The starting design is a nanobody directed at a RelE/ParE family toxin from a type II toxin-antitoxin system of Rhizobium.

Target sequence: MKLRYTQRAAHELDEISLYFLDHNPRAGEDFFAALDLLFSHLKIMPALGRSTKVANVRVLVVPRYPYRIFYLAEANTISILSVFHTARDPGTAPAD

Starting design: EVQLVESGGGLVQPGGSLRLSCAASGRGSSPGIMGWYRQAPGKGRELVAGISPDEGLIGYADSVKGRFTISRDNAKNTLYLQMNSLRPEDTAVYYCAFLRLFLGAGHEKPWAYWGQGTLVTVSS

Modelled complex:
């Protein structure tokens, strides 16, 4: 199982990294460590996230942080579609 | 405050079997992913098997599929790893882990808990 990032998700993660580096670098280290472990489990359990309205698109919550991860689970590939703040409008999920 | 204690490691010949146990305490009914990781000398820690809290999803690393079986006993709050057809490359310290999934933002408790590990040596 391979894990890849869309251009949108990669940019979002870069912005999150810069935010943490500017405001709280230790929280940033914790956040990305959480992502690494979460993604390891996702690769062996692709159905771990909850279903969404969009076929094959699922959502996971990042532990301790107000972020959600939307991803597409395919036969041999997990595609991370977006990572965004849970206080934002849920309608901005990757339905577009 | 979650505590995890692994047991069941030891020395075994190639082709043999071992059953690891992980007794959990202090987690109450908190939902989370449980899993077994291993770390061979000089290598990084790798995920071997995982089990989800609510859907009964189970997953294995390709290197152990068909040989290892993860299970849990909710009444005993215990996670198991049945290891069959053991190979020398399975030699490692095995760690039990609990990852909290459903913590809201700003929670101060750790999101990941680890046991101390139990050594498995597969050798002639």
């Amino acid at each position: 199982m391979k894990l890849r990032y869309t251009q949108r998700a990669a940019h979002e993660l870069d912005e999150i990294s810069l935010y943490f580096l500017d405001h709280n670098p230790r929280a940033g280290e914790d956040f990305f460590a959480a992502l690494d472990l979460l993604f390891s489990h996702l690769k062996i359990m692709p159905a771990l996230g909850r279903s969404t309205k969009v076929a094959n698109v699922r959502v996971l919550v990042v532990p301790r942080y107000p972020y959600r991860i939307f991803y597409l689970a395919e036969a041999n590939t997990i595609s991370i579609l977006s990572v965004f703040h849970t206080a934002r409008d849920p309608g901005t999920a990757p339905a577009d | 405050e979650v505590q995890l204690v692994e047991s069941g490691g030891g020395l075994v010949q190639p082709g043999g079997s071992l059953r690891l146990s992980c007794a959990a305490s202090g987690r109450g009914s908190s939902p989370g992913i449980m899993g077994w990781y291993r770390q061979a000398p000089g290598k990084g820690r790798e995920l071997v098997a995982g089990i989800s809290p609510d859907e009964g999803l189970i997953g294995y690393a390709d290197s152990v599929k068909g040989r290892f079986t993860i299970s849990r006993d909710n009444a005993k709050n215990t996670l198991y790893l049945q290891m069959n057809s053991l190979r020398p490359e399975d030699t490692a310290v095995y760690y039990c882990a609990f990852l909290r999934l459903f913590l809201g933002a700003g929670h101060e408790k750790p999101w990941a808990y680890w046991g101390q590990g139990t050594l498995v040596t597969v050798s002639s």

Residues are numbered sequentially along each chain, not by an antibody scheme. All structures and outcomes here come from computational prediction, not from experiments.

The binder lays framework residues Tyr37, Leu47 and Trp114 against a target helix bearing Leu37, Ser40, His41 and Ile44, with Tyr37 hydrogen bonding to target His41. CDR1 and CDR2 reach target Met45, Ala47 and Leu48. CDR3 spans the helix and the target loop around Arg64. Each step makes replacements in the template, the best design so far.

## Step 1: CDR3

What follows from p.Arg100Lys/p.Leu101Ile?

Result: Predicted affinity falls. The old side chains only graze target Pro63 and Leu38, and the new ones make no lasting contact. Binder Leu99 gains target Leu38, but binder Trp111 loses target Ala33 and Leu37, suggesting that these conservative replacements shift the loop.

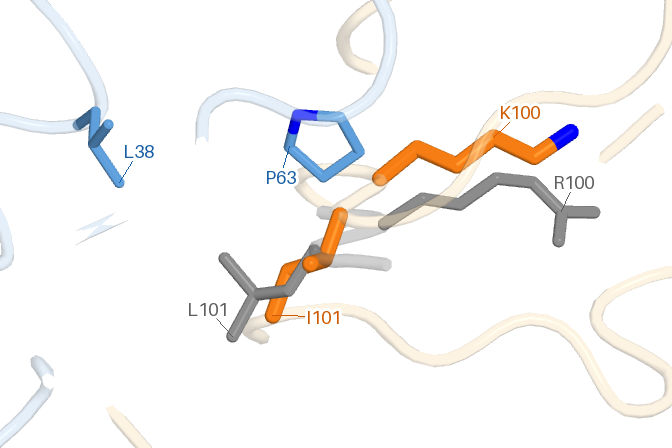
Binder p.Arg100Lys/p.Leu101Ile near target Leu38 and Pro63, with old side chains gray, new ones orange and target residues blue. Only one of the repeated predictions is pictured each time, with dashes for its possible hydrogen bonds; the description keeps to bonds found in a majority of the models.

## Step 2: CDR2

How does p.Asp54Tyr/p.Leu57Phe fare?

Result: Predicted affinity decreases sharply, and no reliable complex emerges. In the template, binder Leu57 rests on target Met45 and Ala47, while Asp54 has no steady partner. Two aromatic rings may be too bulky here.

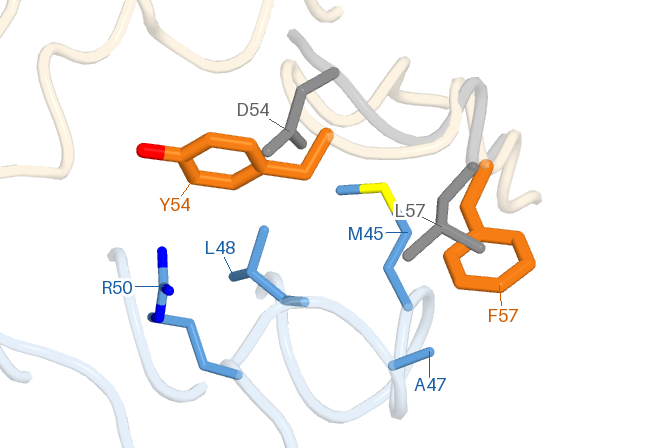
Binder p.Asp54Tyr/p.Leu57Phe beside target Met45, Ala47, Leu48 and Arg50.

## Step 3: Position 50

What does p.Gly50Ser do?

Result: Predicted affinity holds level, and the template stays. Glycine skims target His41, Ile44 and Met45; serine lies against all three and hydrogen bonds to His41. The cost of burying a hydroxyl may cancel the gain.

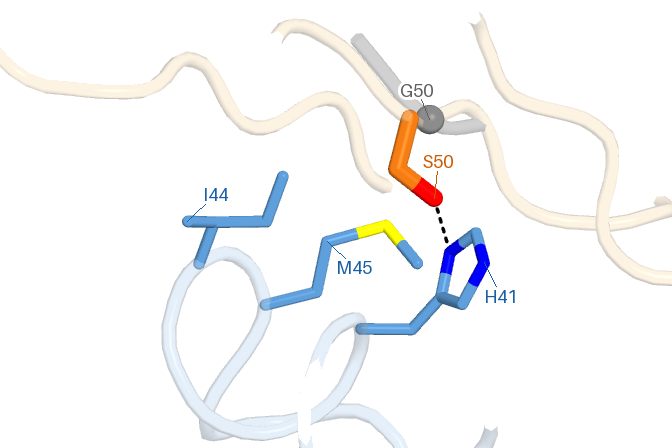
Binder p.Gly50Ser with target His41, Ile44 and Met45.

## Step 4: CDR2 and CDR3

What comes of p.Leu57Gly/p.Ile58Thr/p.His107Ser?

Result: Predicted affinity rises, and all three replacements enter the template. Binder Gly57 gives up leucine's packing on target Met45 and Ala47, Thr58 remains peripheral, and Ser107 keeps a backbone hydrogen bond to target Arg64. Binder Leu103 and Gly106 now pair backbone to backbone with that arginine, and Ala105 meets target Tyr65. Better seating of CDR3 may explain the rise, though no single replacement can be credited.

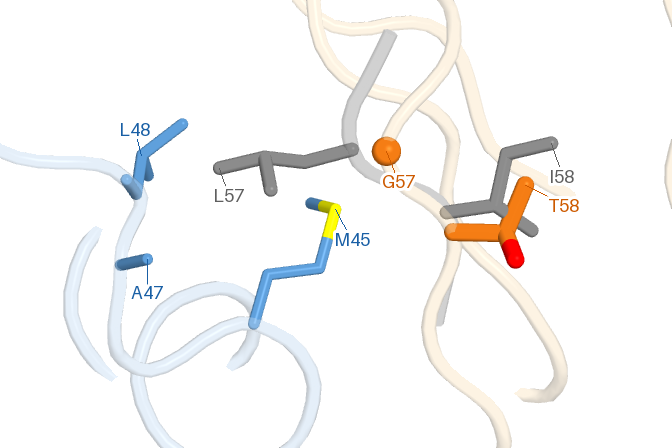
Binder p.Leu57Gly/p.Ile58Thr near target Met45, Ala47 and Leu48.

## Step 5: Position 50

How does the design respond to p.Gly50Arg?

Result: Predicted affinity falls steeply, with no dependable binding arrangement. Binder Gly50 faces target His41, Ile44 and Met45, a space that accepts serine but probably cannot house a long, charged side chain.

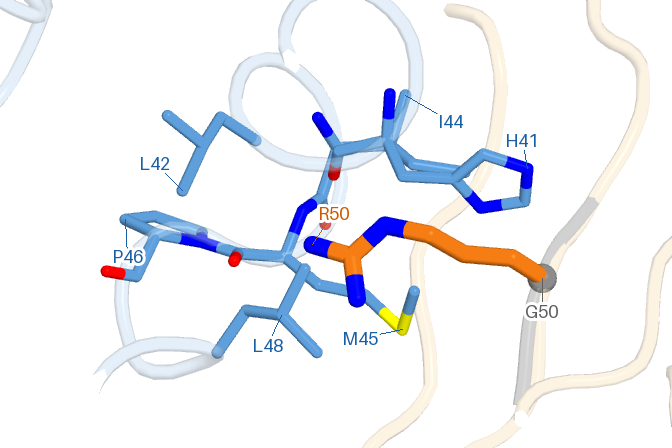
Binder p.Gly50Arg, overlaid on the template's pose, with target His41, Ile44 and Met45.

## Step 6: Position 111

What is the effect of p.Trp111Phe?

Result: Predicted affinity increases, and Phe111 is carried forward. Both rings contact target Ala34, Leu37 and Pro63, but phenylalanine trades target Arg64 for Leu38. The smaller, wholly nonpolar ring seems to suit this hydrophobic patch. Binder Leu103 gains target Pro63, although Ala105 loses its packing and Gly106 its backbone bond.

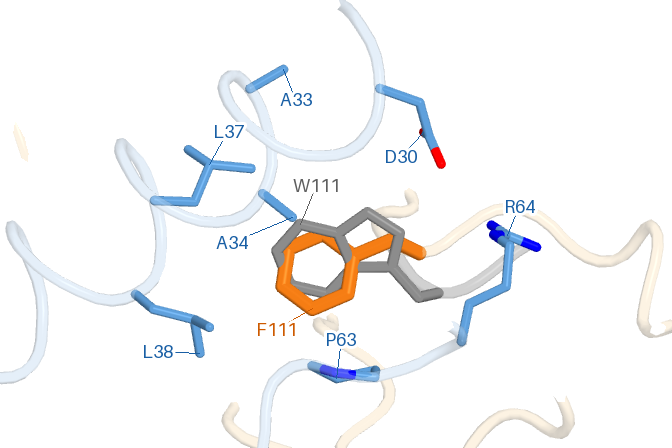
Binder p.Trp111Phe among target Ala34, Leu37, Leu38, Pro63 and Arg64.

## Step 7: Position 99

What happens with p.Leu99Val?

Result: Predicted affinity decreases. Leucine bridges target Leu37 and His41, whereas the shorter valine reaches only Leu37. That lost reach apparently outweighs the contacts that binder Ala105 and Gly106 regain with the target loop.

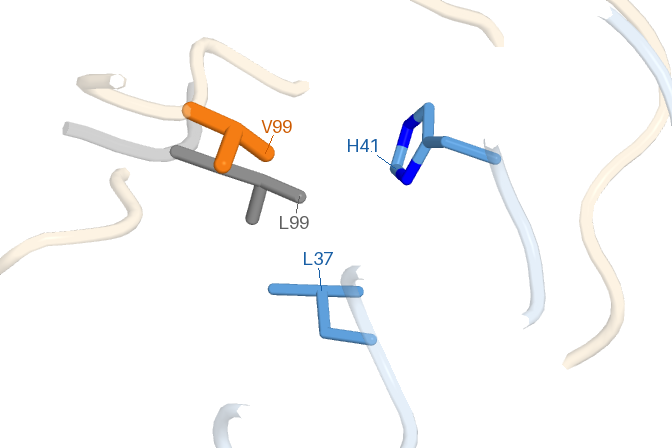
Binder p.Leu99Val beside target Leu37 and His41.

## Step 8: CDR3

Where does p.Leu99Val/p.Leu103Val/p.Ala105Val lead?

Result: There is a fall in predicted affinity. Binder Val103 preserves leucine's contacts with target Pro63 and Arg64, and Val105 adds packing on target Pro66. Binder Val99 again misses target His41, and since that replacement lowers predicted affinity alone, it is the likeliest cause.

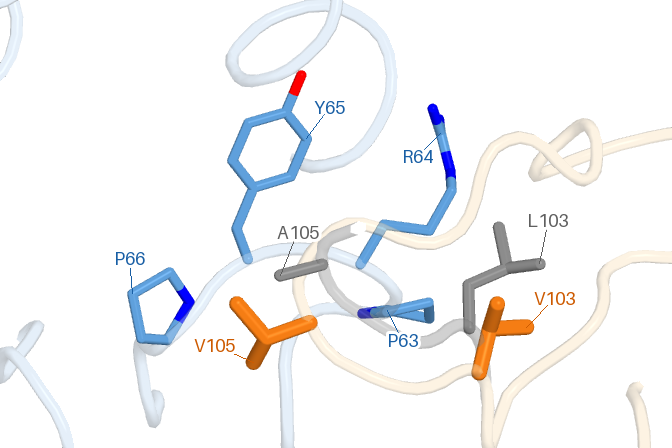
Binder p.Leu103Val/p.Ala105Val along target Pro63, Arg64, Tyr65 and Pro66.

## Step 9: CDR1 and CDR3

What does p.Ile33Thr/p.Leu103Val bring?

Result: Predicted affinity falls. Binder Thr33 retains packing on target His41 and Leu48 and adds a hydrogen bond to His41. However, binder Val103 keeps only target Pro63, losing both packing and backbone pairing with target Arg64, and Ser107 also loses its bond there. The loosened loop or the more polar position 33 could be responsible.

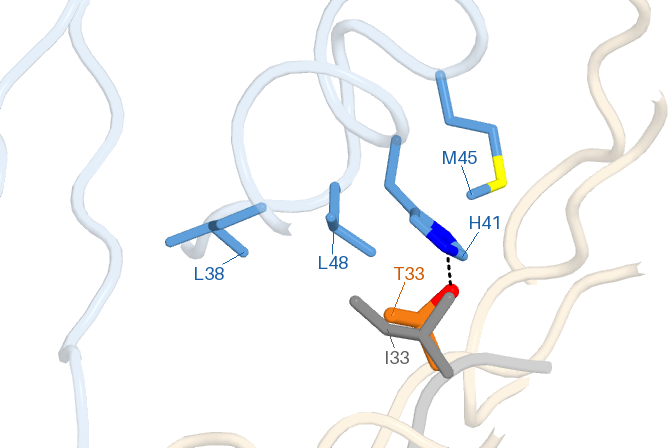
Binder p.Ile33Thr with target Leu38, His41, Met45 and Leu48.

## Step 10: Position 104

How does p.Gly104Pro fare?

Result: Predicted affinity is essentially unchanged, so the template stays. Either residue merely brushes target Arg64. Binder Ala105 gains target Tyr65 and Pro66, and Gly106 pairs with the target Arg64 backbone. Proline restricts the backbone and may favor this arrangement, but without a clear benefit.

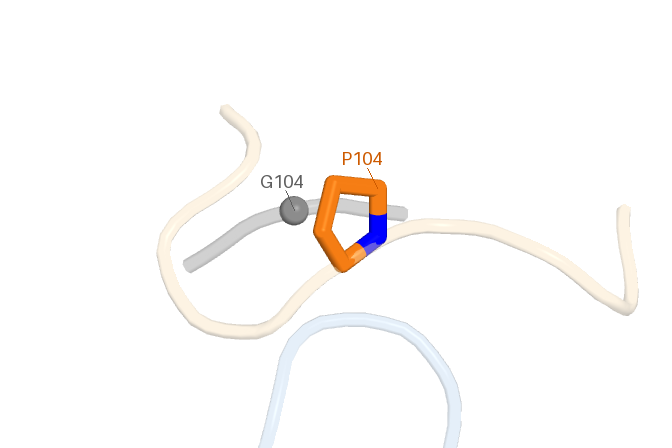
Binder p.Gly104Pro, with no target residue close enough to be drawn.

## Step 11: CDR3

What follows from p.Pro110Asp/p.Phe111Leu?

Result: Predicted affinity decreases. Binder Leu111 keeps target Ala34 and Pro63 and picks up Arg64, but leaves Leu37 and Leu38, suggesting poorer coverage of the helix. Binder Asp110, like proline, only skims target Arg64 and forms no salt bridge.

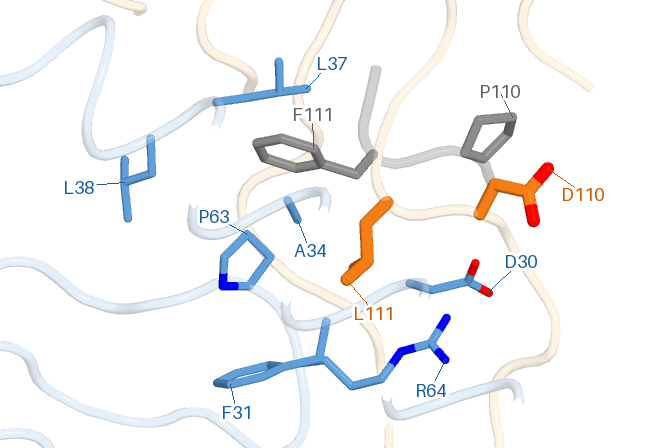
Binder p.Pro110Asp/p.Phe111Leu near target Ala34, Leu37, Leu38, Pro63 and Arg64.

## Step 12: CDR2 and CDR3

What is the outcome of p.Ser52Gln/p.Leu99His/p.Leu101Ile?

Result: Predicted affinity falls a long way. Binder Gln52 gains packing on target Met45 and Leu48, Ile101 gains target Leu38, and His99 swaps packing on target His41 for a hydrogen bond. Meanwhile binder Leu103 leaves target Pro63, and Ser107 and Lys109 lose their bonds to target Arg64. Those losses, or polar groups placed against hydrophobic surface, may be to blame.

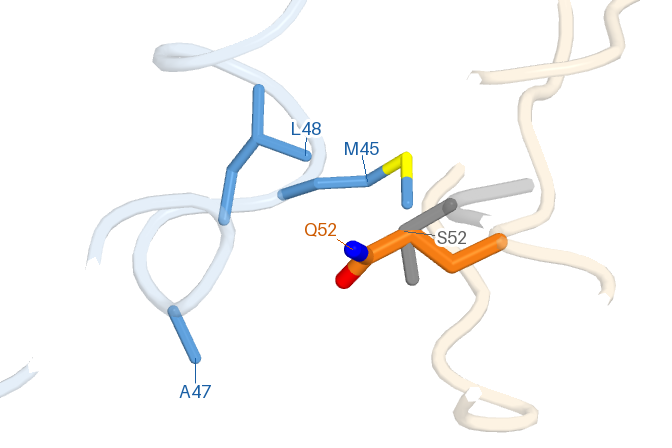
Binder p.Ser52Gln beside target Met45, Ala47 and Leu48.

## Step 13: CDR3

What does p.Gly104Asp/p.Ala105Tyr/p.Lys109Arg do?

Result: A decrease in predicted affinity follows. Binder Asp104 pairs with the target Pro63 backbone, Tyr105 lies on target Tyr65 and Pro66 while bonding to Thr86, and Arg109 keeps lysine's backbone bond. But binder Leu103 loses its hold on target Arg64, and binder Arg100 approaches that like charge, probably offsetting the gains.

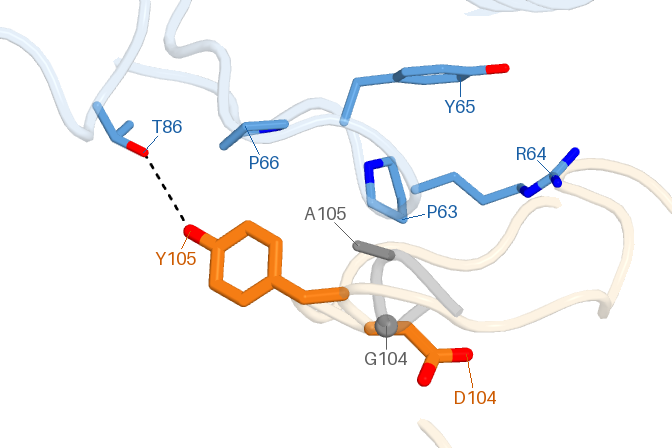
Binder p.Gly104Asp/p.Ala105Tyr with target Pro63, Arg64, Tyr65, Pro66 and Thr86.

## Step 14: CDR2

What comes of p.Gly50Val/p.Ser52Gly?

Result: Predicted affinity decreases greatly, and the binder finds no convincing placement. Both original residues lightly touch target Met45. Branched valine may crowd binder position 50, as arginine seems to, although the glycine at 52 could also unsettle CDR2.

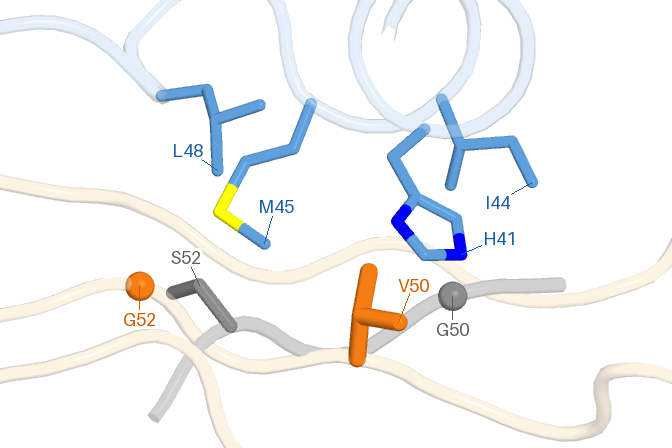
Binder p.Gly50Val/p.Ser52Gly near target His41, Ile44, Met45 and Leu48.

## Step 15: CDR2 and CDR3

What happens with p.Gly59Pro/p.Ala105Leu/p.Phe111Trp?

Result: Predicted affinity falls sharply, leaving no trustworthy pose. Binder Trp111 reverses step 6, but earlier templates dock with it. Suspicion therefore turns to Leu105, or to Pro59, which could distort the binder backbone beside target Ile44 and Met45.

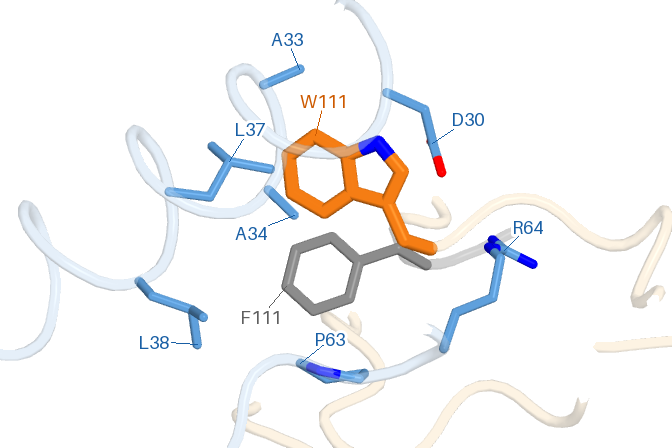
Binder p.Phe111Trp, overlaid on the template's pose, with target Ala34, Leu37, Leu38 and Pro63.

## Step 16: Across the CDRs

How does p.Gly35Tyr/p.Gly59Met/p.Leu103Asp fare?

Result: The fall in predicted affinity is large, and the complex is uncertain. Binder Gly35 sits by target His41, and Gly59 by target Ile44 and Met45, so bulky replacements may clash. Binder Asp103 also removes a hydrophobic side chain from target Pro63 and Arg64. These effects cannot be separated.

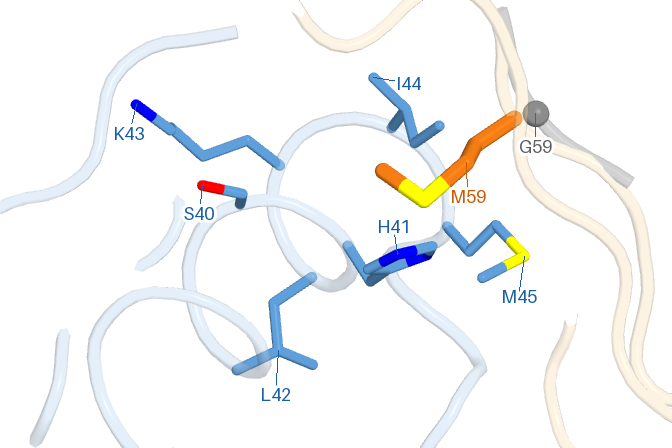
Binder p.Gly59Met, overlaid on the template's pose, near target Ser40, His41, Ile44 and Met45.

## Step 17: Positions 104 and 105

What is the effect of p.Gly104Pro/p.Ala105Val?

Result: Predicted affinity rises, and both replacements join the template. Binder Val105 settles on target Tyr65 and Pro66, and Gly106 pairs with the target Arg64 backbone, although Ser107 and Lys109 lose their bonds there. Binder Pro104 remains peripheral. Since proline alone is neutral, valine's larger nonpolar surface probably makes the difference, perhaps with proline positioning it.

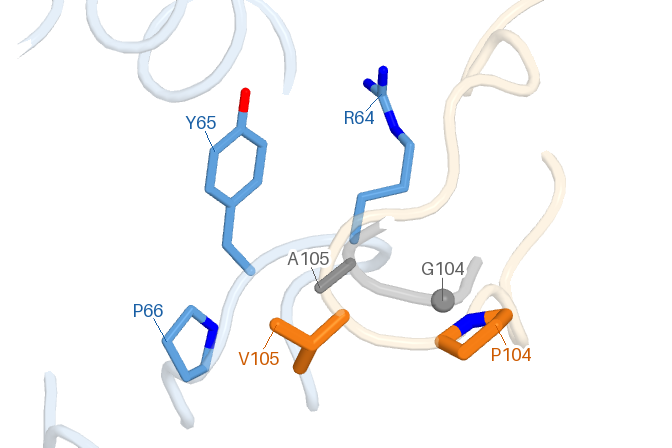
Binder p.Gly104Pro/p.Ala105Val beside target Arg64, Tyr65 and Pro66.

## Step 18: CDR1 and CDR3

Where does p.Ile33Thr/p.Leu103Val/p.Lys109Glu lead?

Result: Predicted affinity decreases. Binder Val103 keeps target Arg64 and adds Pro63, while Glu109 gains a backbone bond to that arginine. Binder Thr33, however, only grazes target His41 and Leu48, where isoleucine fits closely. This is a plausible cause, though threonine is not tested alone.

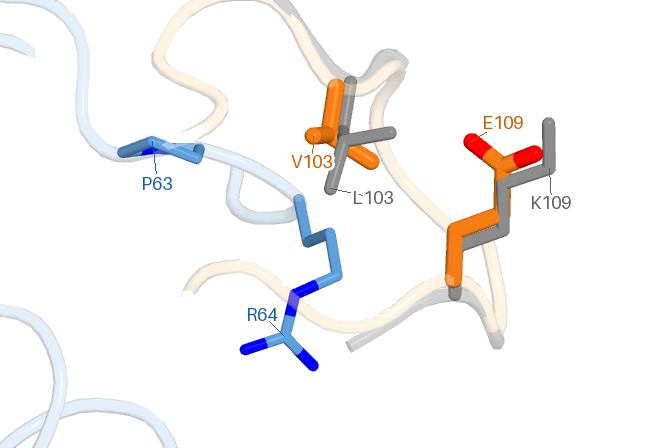
Binder p.Leu103Val/p.Lys109Glu with target Pro63 and Arg64.

## Step 19: CDR1 and CDR2

What does p.Ile33Phe/p.Thr58Ile bring?

Result: Predicted affinity falls steeply. Binder Phe33 contacts target His41 and Leu48 just as isoleucine does, and position 58 stays marginal near target Met45. The contacts do not explain the fall.

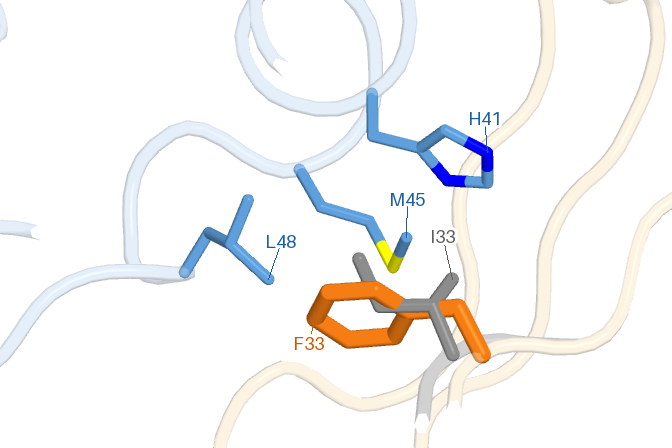
Binder p.Ile33Phe near target His41, Met45 and Leu48.

## What the predictions favor

The best design comes from step 17 and carries p.Leu57Gly/p.Ile58Thr/p.Gly104Pro/p.Ala105Val/p.His107Ser/p.Trp111Phe. Its predicted affinity is far above the starting design's, and its interface is modelled with confidence.

Final design: EVQLVESGGGLVQPGGSLRLSCAASGRGSSPGIMGWYRQAPGKGRELVAGISPDEGGTGYADSVKGRFTISRDNAKNTLYLQMNSLRPEDTAVYYCAFLRLFLPVGSEKPFAYWGQGTLVTVSS

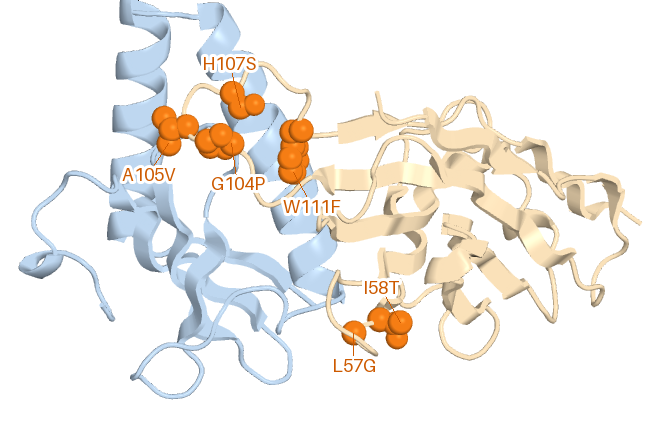
The final complex, with the target pale blue, the binder pale orange and side chains that differ from the start as orange spheres.

Along the target helix, the predictions favor hydrophobic coverage. Binder Phe111 covers target Ala34, Leu37, Leu38 and Pro63; Leu99 bridges target Leu37 and His41; and Ile33 spans target His41 and Leu48. Framework Tyr37, Leu47 and Trp114 complete this surface, though no step varies them.

At the target loop, they favor backbone pairing with Arg64 through binder Leu103 and Gly106, with a compact hydrophobic Val105, preceded by Pro104, on target Tyr65 and Pro66.

They favor keeping binder position 50 small and, on weaker evidence from combined replacements, retaining Gly35 and Gly59. They argue against shortening Leu99, restoring Trp111, or loosening CDR3's hold on target Arg64 in exchange for contacts elsewhere. An extra hydrogen bond to target His41 accompanies no predicted gain in any step that adds one.